# Nanobody mutants against a bacterial PELOTA RNA-binding domain-containing protein

Target, a PELOTA RNA-binding domain-containing protein or one domain of it: MDEHGVTDVNLIKPGIGEATRVLLRRKPELLILRDASEARVAHLVALAREKGVSVEIDVSLPYYATALIRSVRNA

Starting nanobody, numbered sequentially along the chain: QVQLVESGGGLVQAGGSLRLSCAASGSVSSILLMGWYRQAPGKERELVAAILIEDGSAYYADSVKGRFTISRDNAKNTVYLQMNSLKPEDTAVYYCAALDDDTEHLYWGQGTQVTVSS

Structure prediction before any mutation:
């Protein structure tokens, strides 16, 4: 746990389902996708665009998608 | 596999209302999200509204906030889009989409035409 009272694990939400929950319930700082052209992430691309969430591509990502949430002190 | 069937599209005058339905069938127990996209001629498909099946959390595009309402009937595996105060700019093919959380697959319906005349 870092000094801000939030663990790094809680800041990283891997998987399409978790990324979808985060994007609908709150605004993550970053959405990381393995391949933004995949049909299975099309809704994540759309949600991120509409909500103004930055998207990065990482071809080495072990999941199709991961959302990064900042600490509660920055929310 | 999941099949999605849209209904409720049609021709309506500006200021009118339509209600779209999307019924999901097949392997539906792990559907996490259902929603609506639309595509007007010459434009890219855009997200209009979406709802988390588990708790009803919903999202609306700015262009439809206050006019459209997405809702769910989990017993029927169906979502609805109530479209009020329709404008000619809402004219598009509306597509239902569903995300299966277990397979991480996004399914699409065939689309239903909505035409709003001035």
């Amino acid at each position: 746990m870092d000094e801000h009272g939030v663990t790094d694990v809680n800041l990283i939400k891997p998987g399409i389902g978790e990324a979808t929950r985060v994007l609908l319930r709150r605004k993550p700082e970053l959405l990381i996708l393995r391949d933004a052209s995949e049909a299975r992430v099309a809704h994540l691309v759309a949600l991120a665009r509409e909500k103004g969430v930055s998207v990065e591509i990482d071809v080495s990502l072990p999941y199709y998608a991961t959302a990064l949430i900042r600490s509660v002190r920055n929310a | 596999q999941v099949q999605l069937v849209e209904s409720g599209g049609g021709l309506v005058q500006a200021g009118g209302s339509l209600r779209l339905s999307c019924a999901a069938s097949g392997s539906v127990s792990s559907i996490l999200l259902m929603g609506w996209y639309r595509q007007a001629p010459g434009k890219e498909r855009e997200l209009v509204a979406a709802i988390l099946i588990e708790d009803g959390s919903a999202y609306y595009a700015d262009s439809v906030k206050g006019r459209f309402t997405i809702s769910r009937d989990n017993a029927k595996n169906t979502v609805y889009l109530q479209m009020n105060s329709l404008k000619p700019e809402d004219t598009a093919v509306y597509y239902c989409a569903a995300l299966d959380d277990d397979t991480e697959h996004l399914y699409w319906g065939q689309g239903t035409q909505v035409t709003v005349s001035s």

All structures and binding outcomes here come from computational prediction, and none has been measured.

## 1. L33F and L106R

With L33F in CDR1 and L106R in CDR3, predicted affinity is lower than for the starting nanobody. Phe33 touches the same target residues as Leu33: Thr20, Leu24 and His43. Leu106 rests against the target's Ala39 and Arg40, whereas Arg106 hydrogen-bonds to the Ala39 backbone and contacts Ala42. A positive charge may be unwelcome near Arg40, though the larger ring at 33 could also contribute. The starting design is retained.

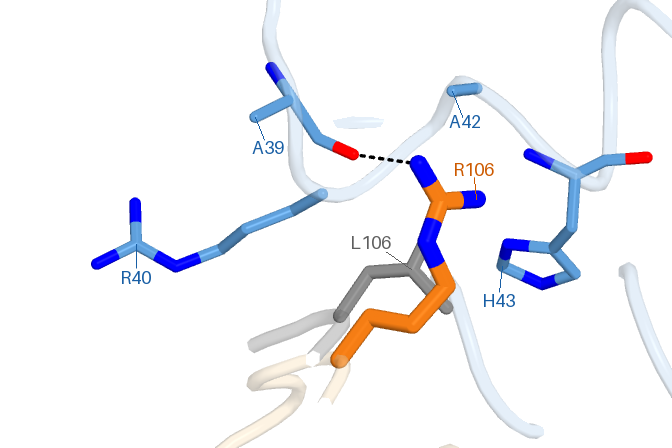
L106R beside target Ala39, Arg40, Ala42 and His43, with the old side chain gray, the new one orange and target residues blue. Throughout, dashed lines are the polar contacts of just the one model drawn; the discussion ignores those that don't recur across predictions.

## 2. L52R and L99Y

The mutant combining L52R in CDR2 with L99Y in CDR3 is predicted to bind far worse. It has no reliable pose, so only the old contacts can be read. Leu52 lies against the target's Arg21, Leu24 and Arg25, where another arginine would probably be repelled. Leu99 sits among target Ile16, Thr20 and His43, which may leave little room for tyrosine.

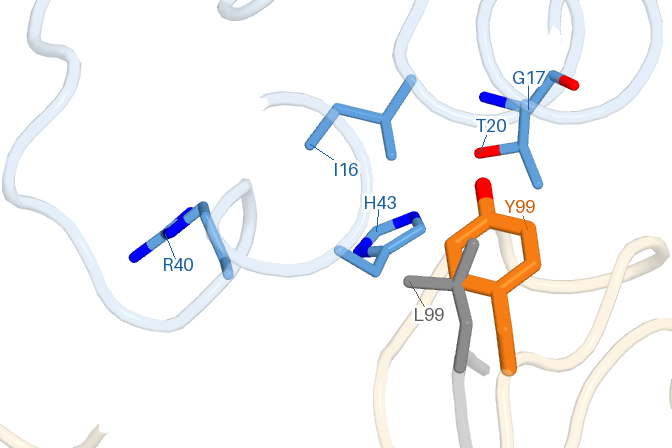
L99Y with target Ile16, Gly17, Thr20, Arg40 and His43.

## 3. L33P and L99I

L33P and L99I together leave predicted affinity about the same. Pro33 keeps target Thr20 but no longer reaches Leu24 or His43, and the nanobody's Leu32 loses Thr20. Ile99 stays on target Ile16 while trading Thr20 and His43 for Arg40. The lost contacts may matter little, or the replacements may offset each other. Neither is carried forward.

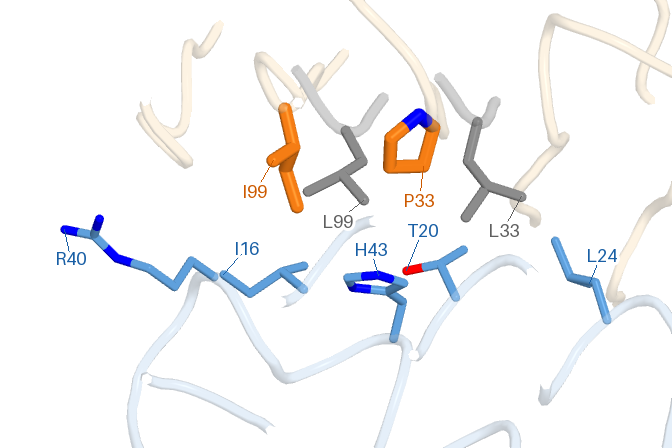
L99I and L33P with target Ile16, Thr20, Leu24, Arg40 and His43.

## 4. L32G and L99Y

Predicted affinity decreases when L32G in CDR1 is paired with L99Y. Leu32 covers the target's Gly17, Thr20 and Arg21, while glycine makes no lasting contact. Tyr99 lies against target Ile16 and Gly17 and hydrogen-bonds to their backbone, but leaves Thr20 and His43. The nanobody's Glu54 also loses its salt bridge to Arg21. The new hydrogen bonds apparently do not make up for these losses.

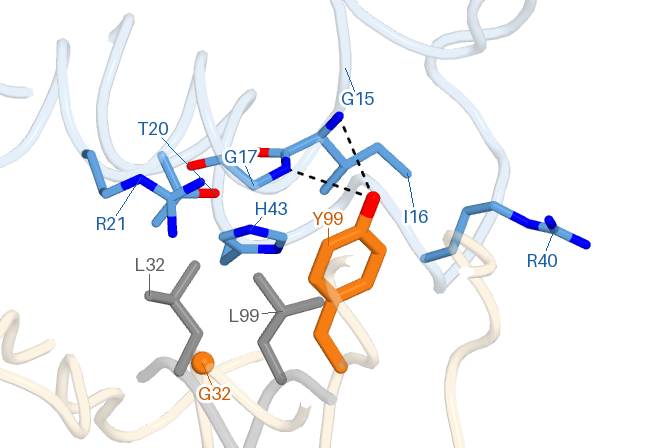
L99Y and L32G with target Gly15, Ile16, Gly17, Thr20, Arg21, Arg40 and His43.

## 5. L52I and L99I

With L52I and L99I, predicted affinity is higher, and this mutant becomes the best design so far. The pose shifts. Ile52 sits on target Thr20 and Leu24, where leucine touched Arg21, Leu24 and Arg25. Ile99 leaves target Ile16, Thr20 and His43 for Arg40.

The nanobody's framework makes new contacts as well: Tyr37 hydrogen-bonds to the backbone of target Ala39, and Leu47 meets Ala42. In CDR1, Leu32 exchanges target Arg21 for Ile16, while Leu33 loses Thr20 and Leu24. Isoleucine is as nonpolar as leucine but branches closer to the backbone, so the gain probably reflects shape and a different seating of the nanobody. Neither replacement can be credited alone.

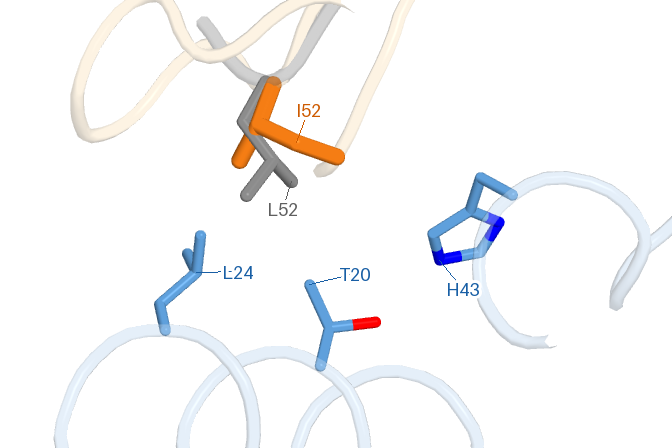
L52I with target Thr20, Leu24 and His43, the old binder superposed on the new pose.

## 6. L32H and I99Y

L32H with I99Y gives a far lower predicted affinity than the best design so far, and the mutant cannot be placed with confidence. Leu32 had covered target Ile16, Gly17 and Thr20, and Ile99 had leaned on Arg40. Both aliphatic side chains become more polar rings. Tyrosine at 99 has now accompanied a decline with three different partners, which suggests that it fits poorly.

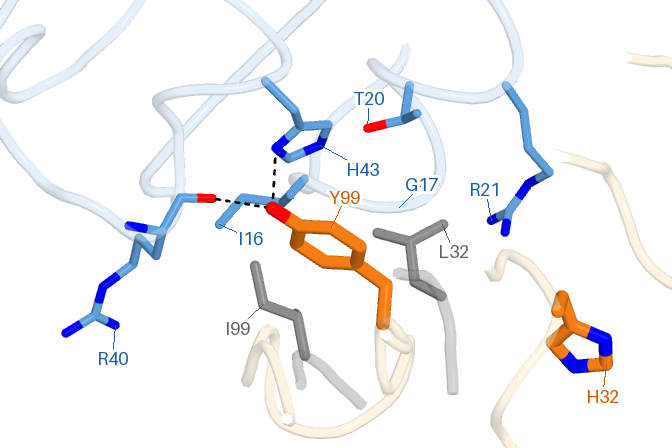
I99Y and L32H with target Ile16, Gly17, Thr20, Arg21, Arg40 and His43.

## 7. I52L and A58T

The CDR2 mutant carrying I52L and A58T is predicted to bind worse. Leu52 keeps target Leu24 but moves from Thr20 back to Arg21. Ala58 had no steady contact, and Thr58 only grazes Leu24.

The nanobody's Glu54 and Asp55 regain salt bridges to Arg21 and Arg25, but its Asp62 approaches the like-charged target Glu50. The Tyr37 hydrogen bond to target Ala39 is lost, as are the contacts of Leu47 with Ala42 and Ile99 with Arg40. This partial return to the starting arrangement suggests that Ile52 supports the shifted pose, although Thr58 may play a part.

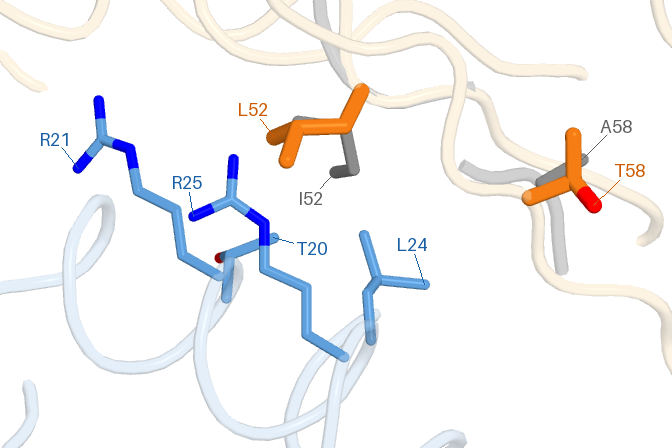
I52L and A58T with target Thr20, Arg21, Leu24 and Arg25, the old binder superposed on the new pose.

## 8. L32W and L106E

Predicted affinity decreases sharply with L32W and L106E, and no dependable pose emerges. Tryptophan may be too large for the place Leu32 occupies against target Ile16, Gly17 and Thr20. Glutamate at 106 might seem to suit the nearby target Arg40, but it removes the nonpolar contact that leucine makes with that residue and Ala39. Either replacement could account for the loss.

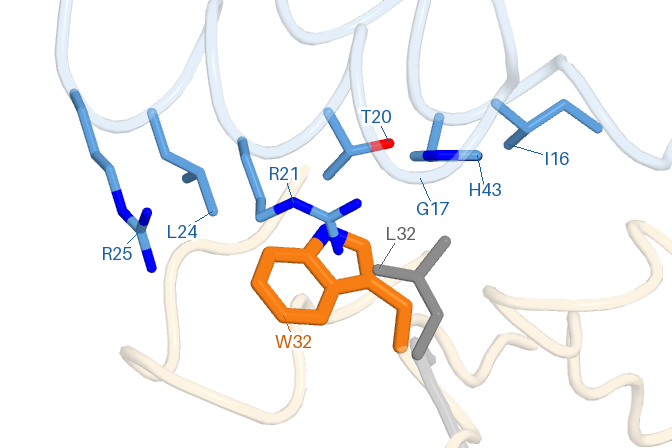
L32W with target Ile16, Gly17, Thr20, Arg21, Leu24, Arg25 and His43.

## 9. E54D and L106Y

For E54D in CDR2 together with L106Y, predicted affinity is much lower. Asp54 preserves the salt bridge that glutamate made to target Arg25. Tyr106 keeps Arg40 but exchanges Ala39 for His43. Nearby, the nanobody's Ile99 moves from Arg40 to Ile16, Glu104 loses its backbone hydrogen bond with Arg40, and Leu32 moves from Ile16 to Arg21. The bulky ring plausibly disturbs CDR3 around target Arg40, though the shorter acid is not tested alone.

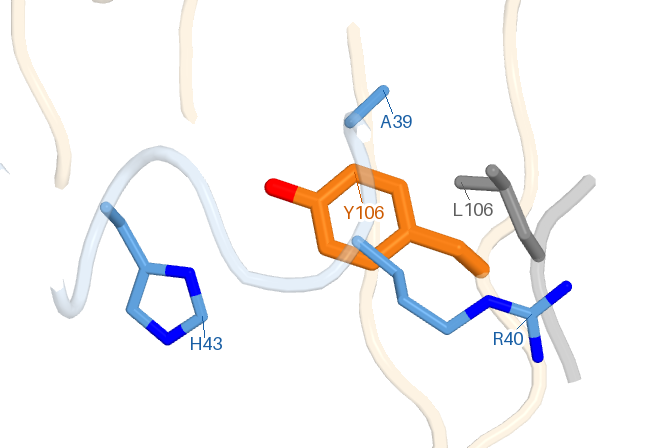
L106Y with target Ala39, Arg40 and His43.

## 10. D55R and E104Y

A mutant with D55R in CDR2 and E104Y in CDR3 is predicted to bind much worse. Its placement on the target is uncertain. Asp55 only brushed target Leu24, but arginine there would bring positive charge toward Arg25. Glu104 had a larger role, hydrogen-bonding to the backbone of target Ile16, touching Ile16 and Tyr64, and making a backbone hydrogen bond with Arg40. Tyrosine is unlikely to reproduce that arrangement.

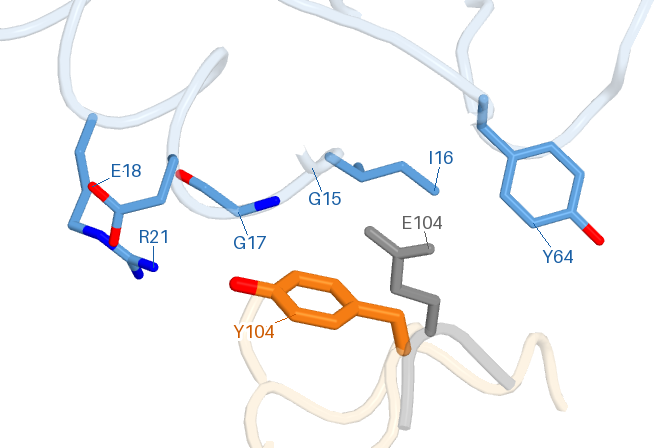
E104Y with target Gly15, Ile16, Gly17, Glu18, Arg21 and Tyr64, the mutant superposed on the earlier design's pose.

## 11. L32S and Y59M

Predicted affinity is essentially unchanged by L32S with the CDR2 replacement Y59M. Ser32 only skims target Gly17 and Arg21, giving up leucine's hold on Ile16, Gly17 and Thr20. Met59 keeps target Leu47 and trades Ala46 for His43. The nanobody's Ile52 gains Arg21, Ile99 gains Ile16, and Asp55 forms a salt bridge to Arg25. These gains may compensate, so Leu32 appears dispensable in this setting. The best design so far stays as it is.

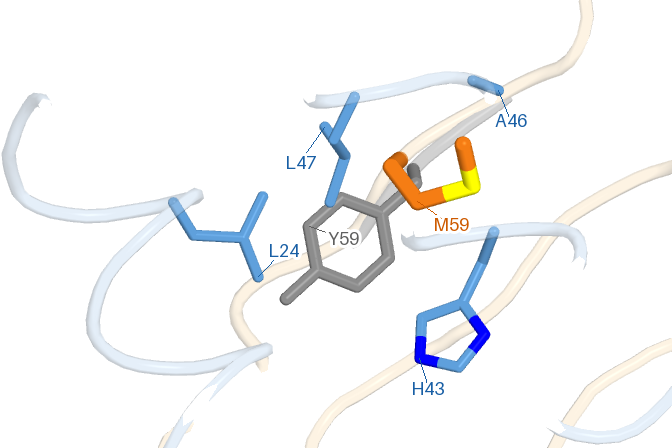
Y59M with target Leu24, His43, Ala46 and Leu47, the old binder superposed on the new pose.

## 12. L33E and L106Y

When L33E accompanies L106Y, predicted affinity is far lower, and the model settles on no trustworthy pose. Leu33 had rested against target His43, and Leu106 against Ala39 and Arg40. Glutamate puts a charge into the first contact, and tyrosine adds bulk to the second. The decline resembles that of the earlier Tyr106 mutant, so it cannot be assigned to Glu33.

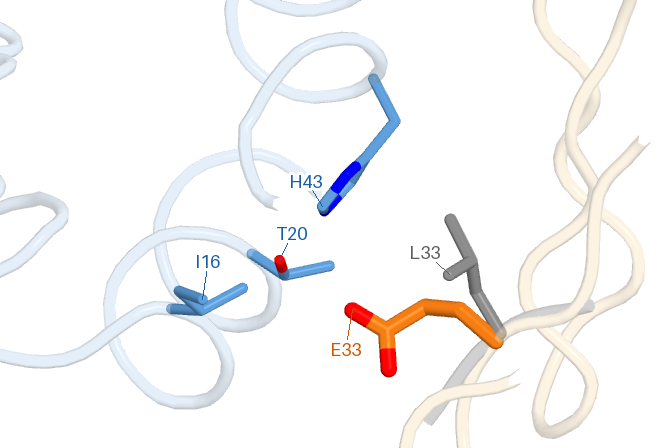
L33E with target Ile16, Thr20 and His43, the mutant superposed on the earlier design's pose.

## 13. L33E and D101Q

Pairing L33E with D101Q in CDR3 greatly decreases predicted affinity. Glu33 still touches target His43 and adds a hydrogen bond to it. At 101, the aspartate's salt bridge to target Arg21 becomes a neutral hydrogen bond from glutamine. With the contact partners preserved, the likely costs are the lost charge pair and the removal of water from a carboxylate at 33, in unknown proportion.

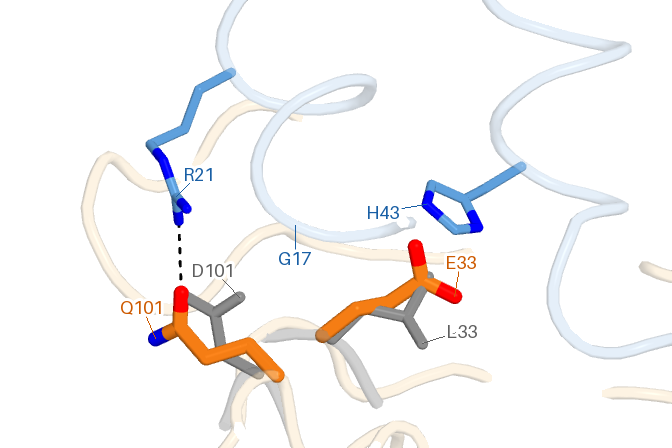
D101Q and L33E with target Gly17, Arg21 and His43.

## 14. L32H and I99L

The L32H and I99L mutant has a lower predicted affinity. His32 makes only a glancing contact with target Arg21, in place of leucine's contacts with Ile16, Gly17 and Thr20. Leu99 touches target Ile16 instead of Arg40. The nanobody's Leu33 gains Thr20, Ile52 gains Arg21, and the salt bridge to Arg25 passes from Glu54 to Asp55. Since the Ser32 mutant tolerates a similar loss at 32, the move away from Arg40 may matter here, though histidine could carry its own cost.

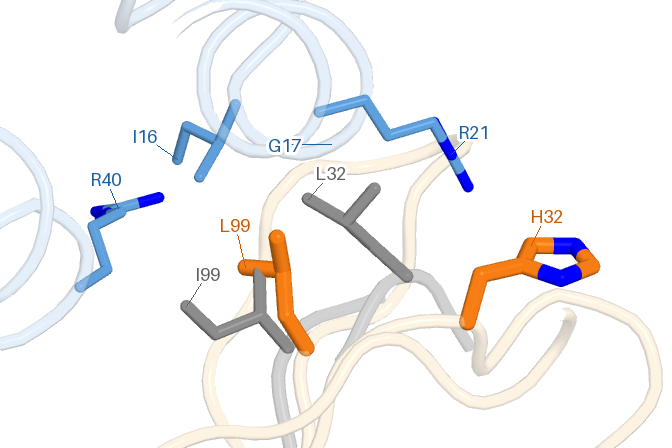
L32H and I99L with target Ile16, Gly17, Arg21 and Arg40, the old binder superposed on the new pose.

## 15. Y59L and E104F

Y59L combined with E104F is predicted to bind far worse. Leu59 exchanges target Ala46 for His43 and keeps Leu47, just as methionine did in a mutant with no predicted loss. Phe104 lies against target Ile16 and Gly17, but the hydrogen bonds to Ile16 and Arg40 and the contact with Tyr64 are gone. The replacement at 104 is therefore the likelier cause.

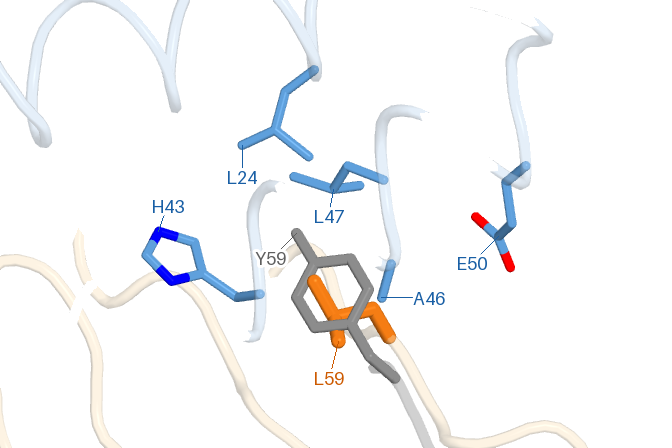
Y59L with target Leu24, His43, Ala46, Leu47 and Glu50.

## 16. L33F and L106M

With L33F and L106M, predicted affinity decreases. Both keep their target partners, His43 for Phe33 and Ala39 and Arg40 for Met106. The nanobody's Asp62 comes close to target Glu50, which may add repulsion, but the contacts otherwise explain little. Both Phe33 mutants decline, and each also alters 106, so the two effects remain unseparated.

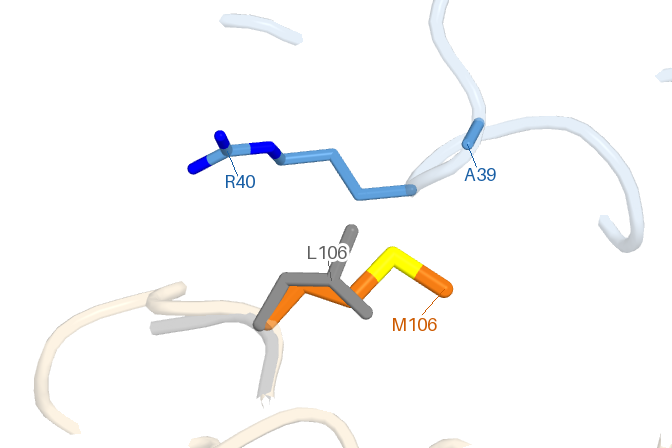
L106M with target Ala39 and Arg40.

## 17. E54W and L106I

Predicted affinity increases with E54W and L106I, making this mutant the best design so far. Trp54 gives up glutamate's salt bridge to target Arg25 and lies against Arg21 and Leu24. An indole ring can cover both a leucine and the flat face or carbon chain of an arginine, which may be worth more than an exposed ion pair. Ile106 keeps target Ala39 and Arg40, while the nanobody's Tyr59 loses Ala46. The contacts change most at 54, but a better fit at 106 could share in the gain.

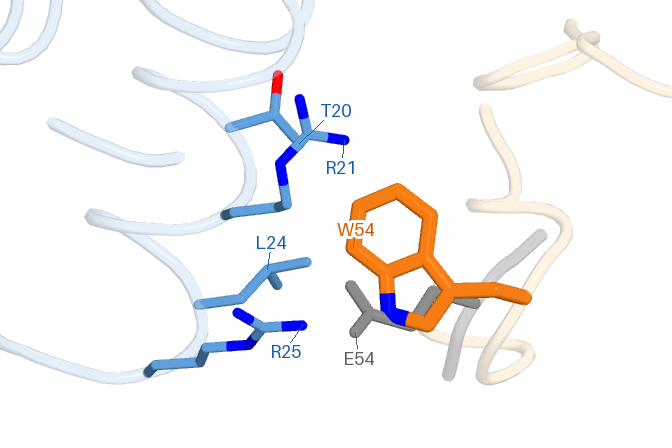
E54W with target Thr20, Arg21, Leu24 and Arg25.

## 18. A50Y and E104V

Adding A50Y in CDR2 and E104V makes predicted affinity much lower. Ala50 scarcely reached target His43, whereas Tyr50 contacts His43, Ala46 and Leu47. Val104 only brushes target Ile16, without glutamate's hydrogen bonds or its contact with Tyr64.

The pose shifts. The nanobody's Leu32 leaves Ile16 and Gly17 for Arg21, and Tyr37 loses its hydrogen bond to Ala39, while Trp54 gains Arg25 and Tyr59 regains Ala46. The loss of Glu104 may loosen CDR3, and the added bulk at 50 may displace the nanobody. Neither replacement is kept.

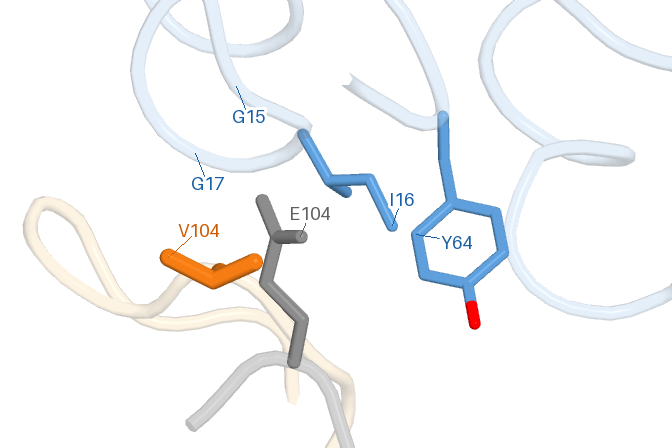
E104V with target Gly15, Ile16, Gly17 and Tyr64.

## The final design and what the target favors

The best design overall is mutant 17, which carries L52I, E54W, L99I and L106I. It is predicted to bind far better than the starting nanobody, with moderate confidence in the modelled interface.

Final sequence: QVQLVESGGGLVQAGGSLRLSCAASGSVSSILLMGWYRQAPGKERELVAAIIIWDGSAYYADSVKGRFTISRDNAKNTVYLQMNSLKPEDTAVYYCAAIDDDTEHIYWGQGTQVTVSS

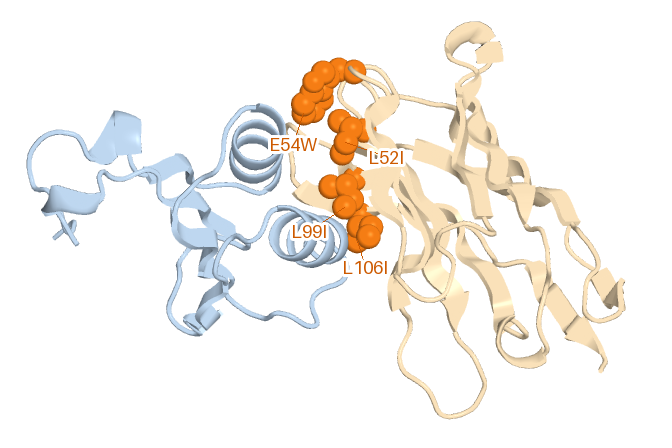
The final complex, with the target pale blue, the nanobody pale orange and side chains that differ from the start as orange spheres.

The predictions favor nonpolar cover for the target helix bearing Arg21 and Leu24, supplied by isoleucine at nanobody position 52 and tryptophan at 54. Tyr59 extends this cover to target Leu47. Compact aliphatic side chains at 99 and 106, isoleucine in the best design, suit the target's Ala39–Arg40 loop. The nanobody's Tyr37 and Trp108 also meet Ala39, and its Leu47 rests on Ala42 and His43. In CDR1, leucines at 32 and 33 serve near target Ile16 and His43, although serine and proline, respectively, are tolerated in particular combinations.

The favored polar contacts are specific. Glu104 hydrogen-bonds to the backbone of target Ile16, and every mutant that replaces it is predicted to bind far worse. Asp101, which pairs with target Arg21, also appears worth keeping, and the nanobody's Lys65 pairs with Glu50. A salt bridge to Arg25 appears expendable.

The predictions disfavor tyrosine at 99 or 106, rings at 32, phenylalanine or glutamate at 33, charge at 106, and arginine at 52 or 55 near the target's own arginines. Because every mutant carries two replacements, these preferences are inferences, and they are firmest where the same outcome recurs with different partners.